# Redesigning a minibinder against the UPF0102 protein HRbin10_02586

The target was the bacterial UPF0102 protein HRbin10_02586.

Target sequence: MKPVSQKRSPSDLGALGERFALEFLKWRAGYRIVATHVVLPIGRSAQGARVLGELDIVAYDGDVLVFVEVKTRTSEDVALAEASVDRRKQRALSRAARAYRRWLHLEAAPYRFDLVTVVFGDGASPEITLTPGAFEDPMGSPRMLRQ

Starting binder: NEKLPKMHQTIHDLVEEVIALFQILRASDDDDDDDDEEMREELRRLKRRLRRESKKYYRVLRARRQ

Co-folded model of the target and the binder:
């Protein structure tokens, strides 16, 4: 069983996966897309070097600010399949989201973290799964107020 | 009387503009500059406006939930 020989690099597959995730979020899930690939300062290291955070997709689901992480997989990778975000990545996303919310004066906004998994097989169309609220903010942010 | 959806749309539009300018500034990079500085000034102006609109919206939203 040989892997398909191919021209896709990991960065090409990731970019394609994000394109499919955007279309799914916009047209199937009804999110309003705000931005993609947001890169912003999140602090400095102990040595004073700037540290950058990155957010794949920022969107609204109604009035809820949603930070969407996109994972792209091939069908071989799916055998290990988990629609989850590991703890190190959760912390990085939380730091980036906090910086985003502070930078744009949206700290009072209800917000959450979603995951989109895009799985490419042999066909032209990938399989896309959205997991709303894939993890709670590990930095101890207050839960979104519900009324 | 209450215009919460319109107020949120104003915030959304401002956020889109701020991020678009920010991404252009990051991508053009480096440091060049007359045009970059004009865009940085516009970015500051938009962020001040966003701060005001965000405060208004979330105060109204919070008051209604009380």
């Amino acid at each position: 069983m040989k892997p398909v020989s191919q021209k896709r690099s990991p960065s090409d597959l990731g970019a394609l996966g994000e394109r499919f995730a955007l279309e799914f979020l916009k047209w199937r899930a009804g999110y309003r897309i705000v931005a993609t690939h947001v890169v912003l300062p999140i602090g400095r290291s102990a040595q004073g070097a700037r540290v950058l955070g990155e957010l794949d997709i920022v969107a609204y689901d109604g009035d809820v600010l949603v930070f969407v992480e996109v994972k792209t997989r091939t069908s071989e990778d799916v055998a290990l399949a988990e629609a989850s975000v590991d703890r190190r990545k959760q912390r990085a996303l939380s730091r980036a989201a906090r910086a985003y919310r502070r930078w744009l004066h949206l700290e009072a906004a209800p917000y959450r973290f979603d995951l989109v998994t895009v799985v490419f097989g042999d066909g032209a169309s990938p399989e896309i799964t959205l997991t709303p609220g894939a993890f709670e903010d590990p930095m101890g942010s207050p839960r979104m107020l519900r009324q | 009387n209450e215009k919460l959806p319109k107020m949120h749309q104003t915030i959304h539009d401002l956020v889109e503009e701020v991020i678009a300018l920010f991404q252009i500034l990051r991508a053009s990079d480096d440091d060049d500059d007359d045009d970059d500085e004009e865009m940085r000034e516009e970015l500051r102006r938009l962020k001040r406006r966003l701060r005001r609109e965000s405060k208004k919206y979330y105060r109204v939203l919070r008051a209604r939930r009380q």

All structures and binding effects here were predicted from computer-generated interfaces, not measured.

## 1. Q9L+E16K+L50P

In the starting binder, Q9 hydrogen-bonded to target R32, E16 grazed target I33 and V34, and L50 rested on target L104. With these changes, predicted binding fell sharply. The variant could not be placed reliably. Proline in the second helix was one suspect, since it disrupts helical hydrogen bonding.

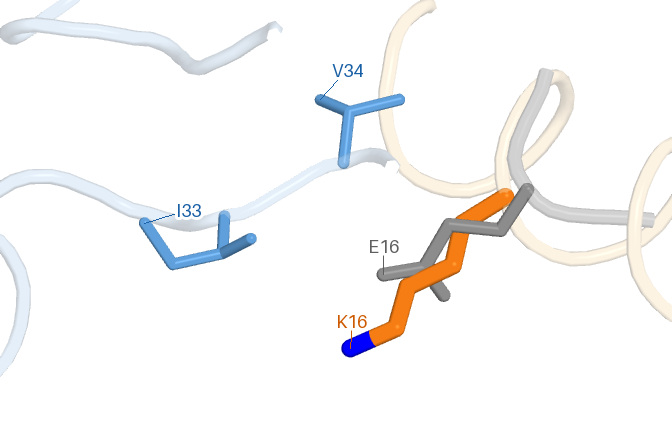
E16K overlaid on the earlier pose near target I33 and V34, with the old side chain gray, the new one orange and target residues blue. These views use one predicted model apiece and draw its polar contacts as dashes; a bond that most other predictions lack is treated as absent in the text.

## 2. H12Q+K47I+R51A

Binder H12 lay against target R32 and Y60, K47 against W103, and R51 against H105. The variant was a much weaker predicted hit than the current lead. No dependable pose emerged. Altering contacts on both helices may have removed too much support.

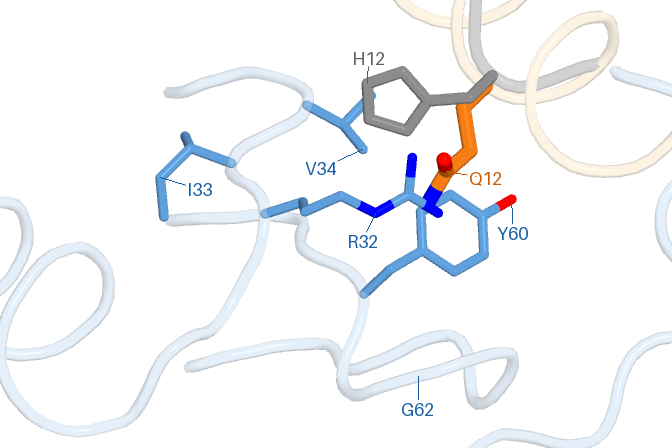
H12Q overlaid on the earlier pose near target R32, Y60 and G62.

## 3. R65Y

R65, near the binder's C-terminus, touched the target's last residue, Q147. The model suggested that tyrosine severely hindered recognition. The binding position became uncertain, a result this peripheral contact did not readily explain.

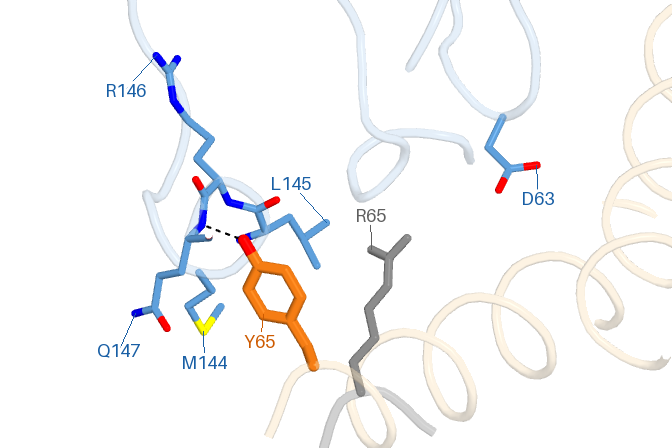
R65Y with target D63, R146 and Q147.

## 4. E16P

Binder E16 sat in the first helix, just reaching target I33 and V34. Predicted binding dropped steeply with proline, which only brushed V34. With so little contact to lose, distortion of the helix was the likelier cause.

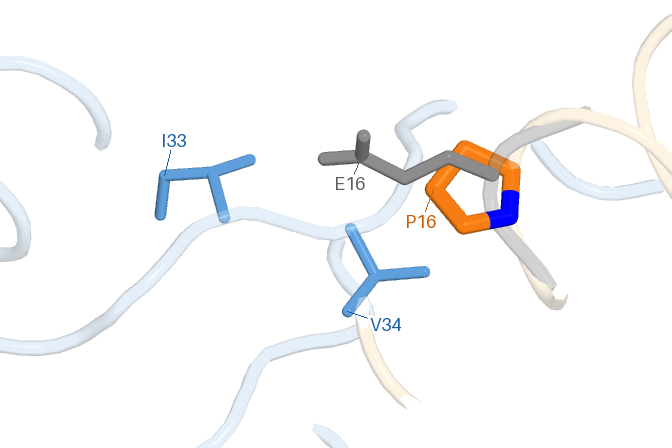
E16P beside target I33 and V34.

## 5. E16F+Q23N+R26V

Binder E16 skimmed target I33 and V34, Q23 hydrogen-bonded to the backbone of target T36, and R26 sat near the similarly positive target R50. This combination was a far weaker predicted hit, with no trustworthy pose. The shorter asparagine may have fallen short of T36, though no change was tested separately.

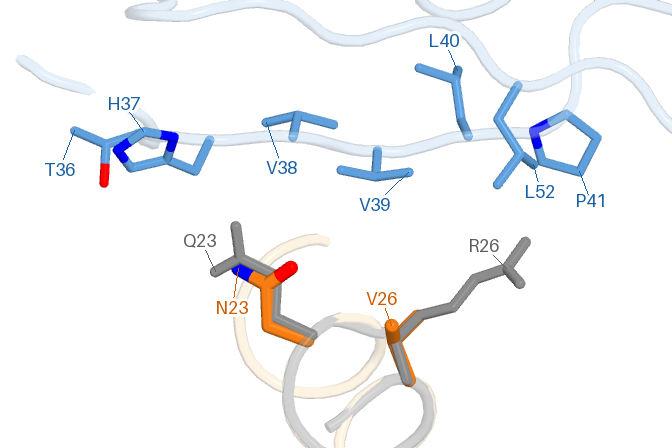
R26V and Q23N overlaid on the earlier pose near target T36, H37 and V39.

## 6. V15T

Binder V15 made only glancing contact with target V34, Y100, L104 and L106. In the model, threonine greatly impaired recognition.

T15 settled against target A35 as the binder shifted. Binder H8 left target Y60 for I33, and binder Y58 lost target A108. The new hydroxyl may have lacked a partner in this largely nonpolar pocket.

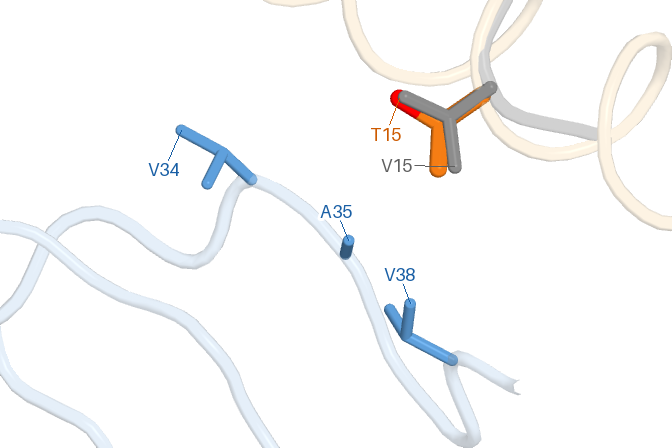
V15T near target V34, A35 and V38, with the old binder overlaid on the new pose.

## 7. L50W

Binder L50 leaned on target L104 from the second helix. With tryptophan, predicted binding went down.

W50 reached target W103, L104 and H105, but the pose moved. Despite some new contacts, binder V18 lost target W103 and binder Y58 lost A109. The bulky ring probably gained its own packing at the expense of the fit elsewhere.

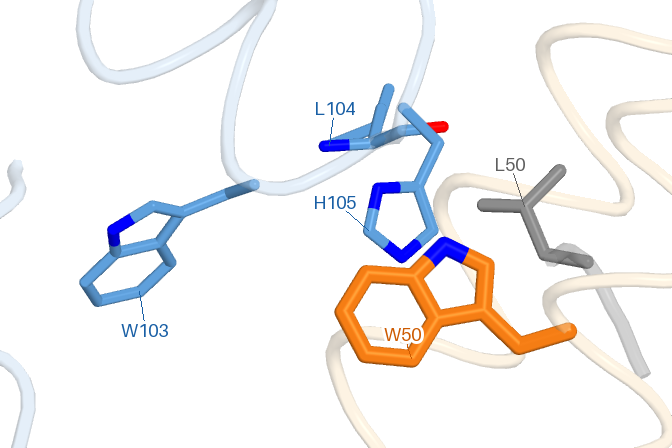
L50W against target W103, L104 and H105.

## 8. H8L

Binder H8, early in the first helix, touched target Y60 and D63. The leucine variant was a stronger predicted hit and became the current lead.

L8 kept only the D63 contact, and the binder repositioned. Its D13 and E16 formed salt bridges with target R32, while its V15 closed on target V34. Leucine has no special attraction to aspartate, so the benefit probably came from this new seating, which brought acidic side chains to a positive one.

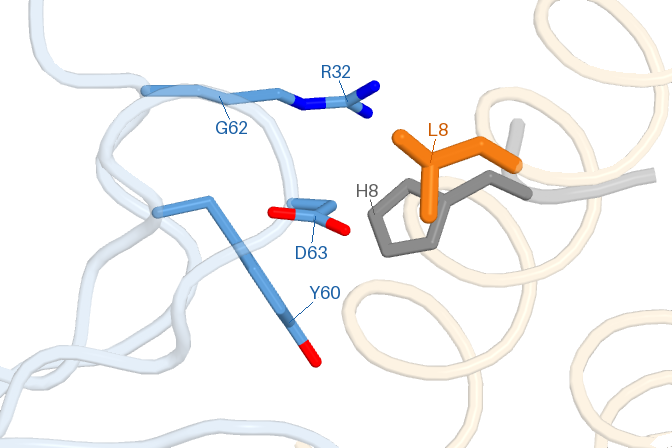
H8L with target R32, Y60, G62 and D63.

## 9. L50V

In the current lead, now carrying H8L, binder L50 still touched target L104. The model indicated that valine badly weakened recognition.

V50 retained L104, but the binder slid. New packing appeared along its first helix, while the D13 salt bridge to target R32 and the V15 contact with target V34 disappeared. With valine smaller and tryptophan larger, leucine seemed the right size to hold the helices in place.

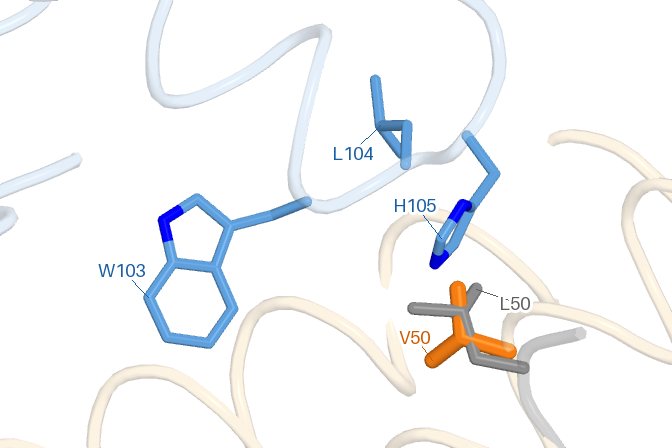
L50V near target W103, L104 and H105, with the old binder overlaid on the new pose.

## 10. L8V+E16R+R65E

Binder L8 touched target D63, E16 paired with target R32 and lay against V34, and R65 no longer had a consistent partner. Predicted binding declined heavily.

V8 hardly reached target G62 and D63, and E65 remained unengaged. R16 hydrogen-bonded to the target's I33 backbone but put positive charge beside R32, which also lost its salt bridge to binder D13. Repulsion plausibly contributed, though the charge reversal was not isolated.

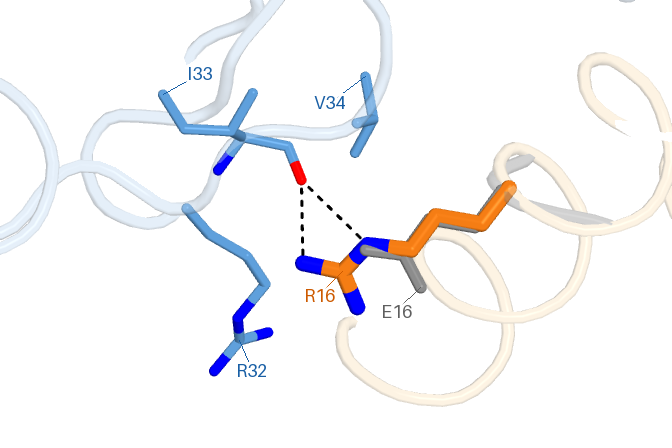
E16R beside target R32, I33 and V34.

## 11. Y58F

Binder Y58 covered A108 and A109 in a target loop. Phenylalanine gave a much weaker predicted hit, without a reliable pose. Only the hydroxyl had been removed, suggesting that it mattered, although those packing contacts did not show why.

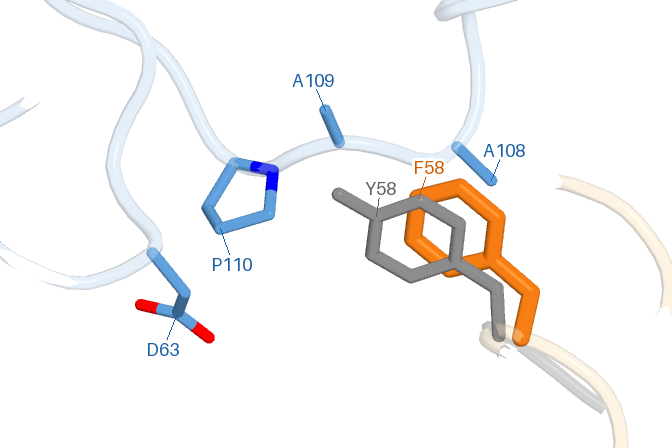
Y58F overlaid on the earlier pose near target D63, A108, A109 and P110.

## 12. K47V

Binder K47 lay against the ring of target W103. The model suggested that valine hindered recognition. V47 made only faint contact with target W103 and H105. Lysine's long hydrocarbon stem can cover an aromatic ring, and valine probably lacked the reach.

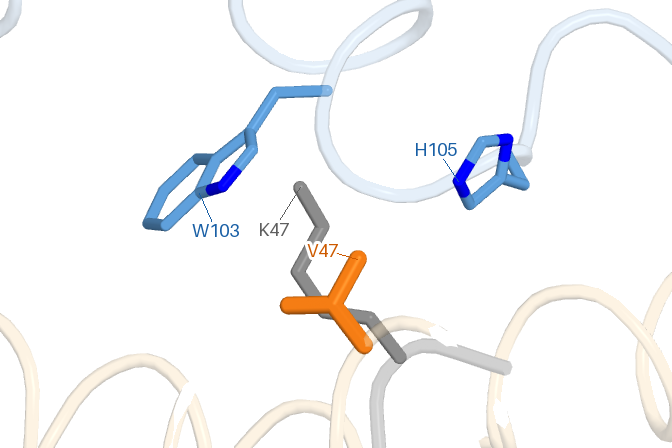
K47V beside target W103 and H105.

## 13. E16R+F22V+Y58F

Binder E16 engaged target R32 and V34, F22 met target W103, and Y58 rested on target A108 and A109. Predicted binding went far down, and no convincing pose was found. Y58F had already done comparable harm alone, so the cost of the other changes was unclear.

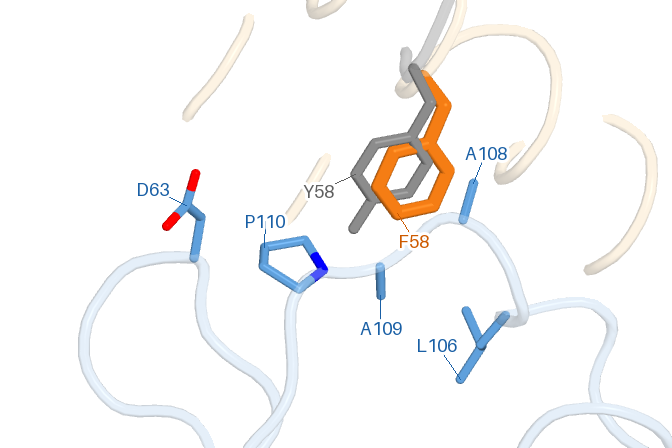
Y58F with target D63, A108, A109 and P110.

## 14. I19W+F22V+L50F

Binder I19 touched target A35, W103 and L104, while F22 met W103 and L50 met L104. The variant was a far weaker predicted hit and could not be positioned with confidence. Enlarging two side chains while shrinking another may have spoiled the fit around this hydrophobic patch.

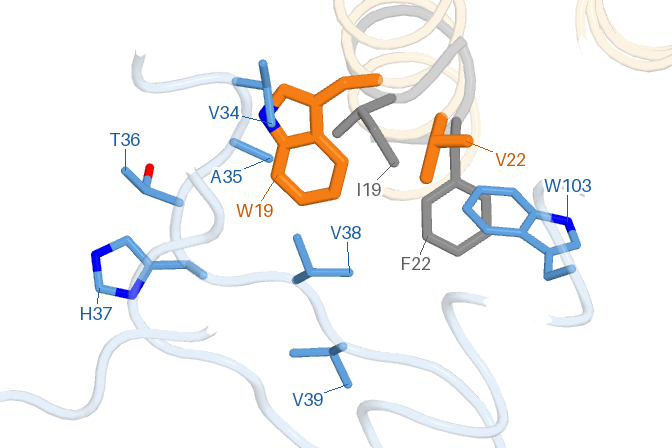
I19W and F22V overlaid on the earlier pose near target A35, V38 and W103.

## 15. H12Y+V15N+S54N

Binder H12 lay against target R32 and Y60, V15 touched target V34, and S54 hydrogen-bonded to the target's H105 backbone. The model suggested that these changes enhanced recognition, and the variant became the current lead.

Y12 kept histidine's packing and added a hydrogen bond to the target's G62 backbone. N15 retained V34 and hydrogen-bonded to target Y60 and Y100, while N54 moved against target L106. Elsewhere, binder I19 gained target Y100, L50 gained L106, and Y57 hydrogen-bonded to D63.

Asparagine's amide apparently found polar partners that threonine had missed at position 15. Still, the changes came together, so none could take the credit alone.

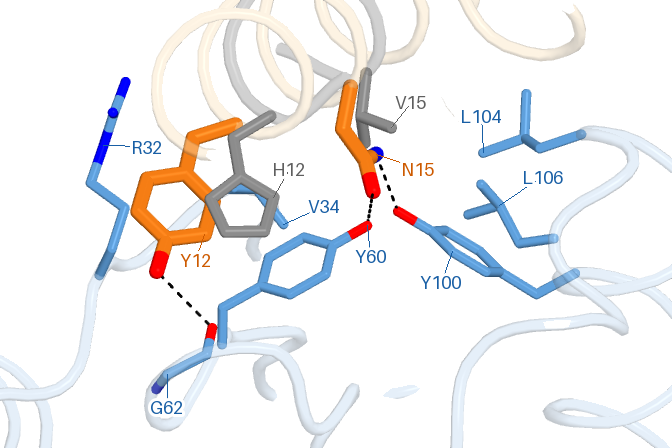
V15N and H12Y among target R32, V34, Y60, G62 and Y100.

## 16. I11W+N15W+V18M

Binder I11 touched target Y60, N15 hydrogen-bonded to target Y60 and Y100, and V18 rested on target W103 and L104. Predicted binding fell a long way, leaving no credible pose. Tryptophan could not reproduce asparagine's amide, and the added bulk may have crowded the interface.

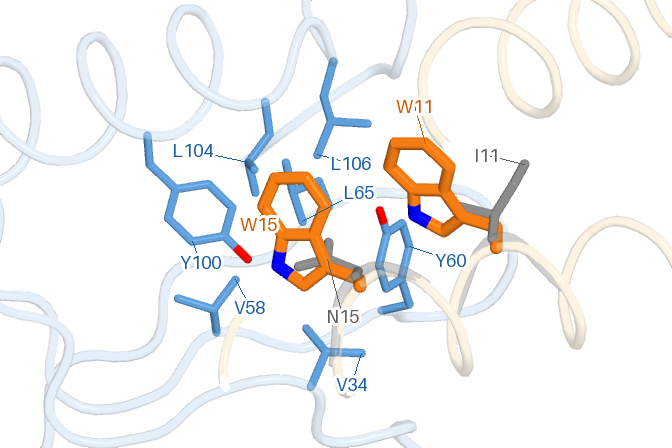
N15W and I11W overlaid on the earlier pose near target V34, Y60 and Y100.

## What the predictions favored

The best design was variant 15, carrying H8L+H12Y+V15N+S54N. Its interface was modelled with confidence, and its predicted binding was far better than the starting binder's.

Final binder: NEKLPKMLQTIYDLNEEVIALFQILRASDDDDDDDDEEMREELRRLKRRLRRENKKYYRVLRARRQ

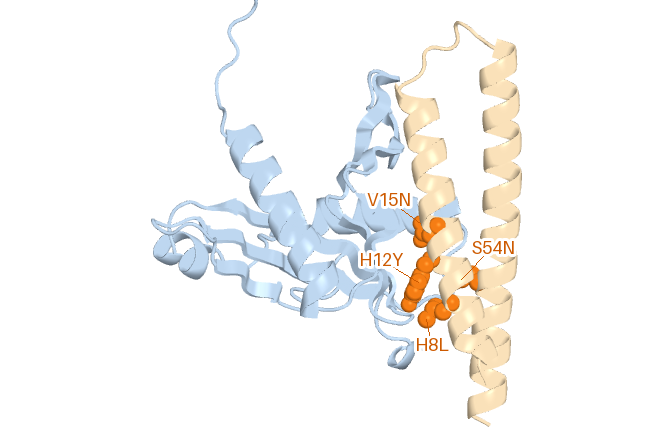
The final complex, with the target pale blue, the binder pale orange and the changed side chains as orange spheres.

Along the binder's first helix, the predictions favored leucine at 8 and acidic D13 and E16 facing target R32. They also favored, as a set, Y12 reaching the target's G62 backbone, N15 bonding to target Y60 and Y100, and N54 against target L106. Binder Q23 and R26 added hydrogen bonds to the target's backbone.

The target's hydrophobic patch around Y100, W103 and L104 was covered by binder V18, I19 and F22, together with a long side chain at 47 and a medium-sized leucine at 50. Further along, binder Y57 and Y58 hydrogen-bonded to target D63, with Y58 also covering A108 to P110.

The predictions argued against proline within the helices, resizing L50, shortening K47, removing the hydroxyl of Y58, and introducing threonine at 15 or tyrosine at 65. Positive charge facing target R32 and extra bulk at positions 11, 15 and 19 also fared poorly, though only in combination with other changes.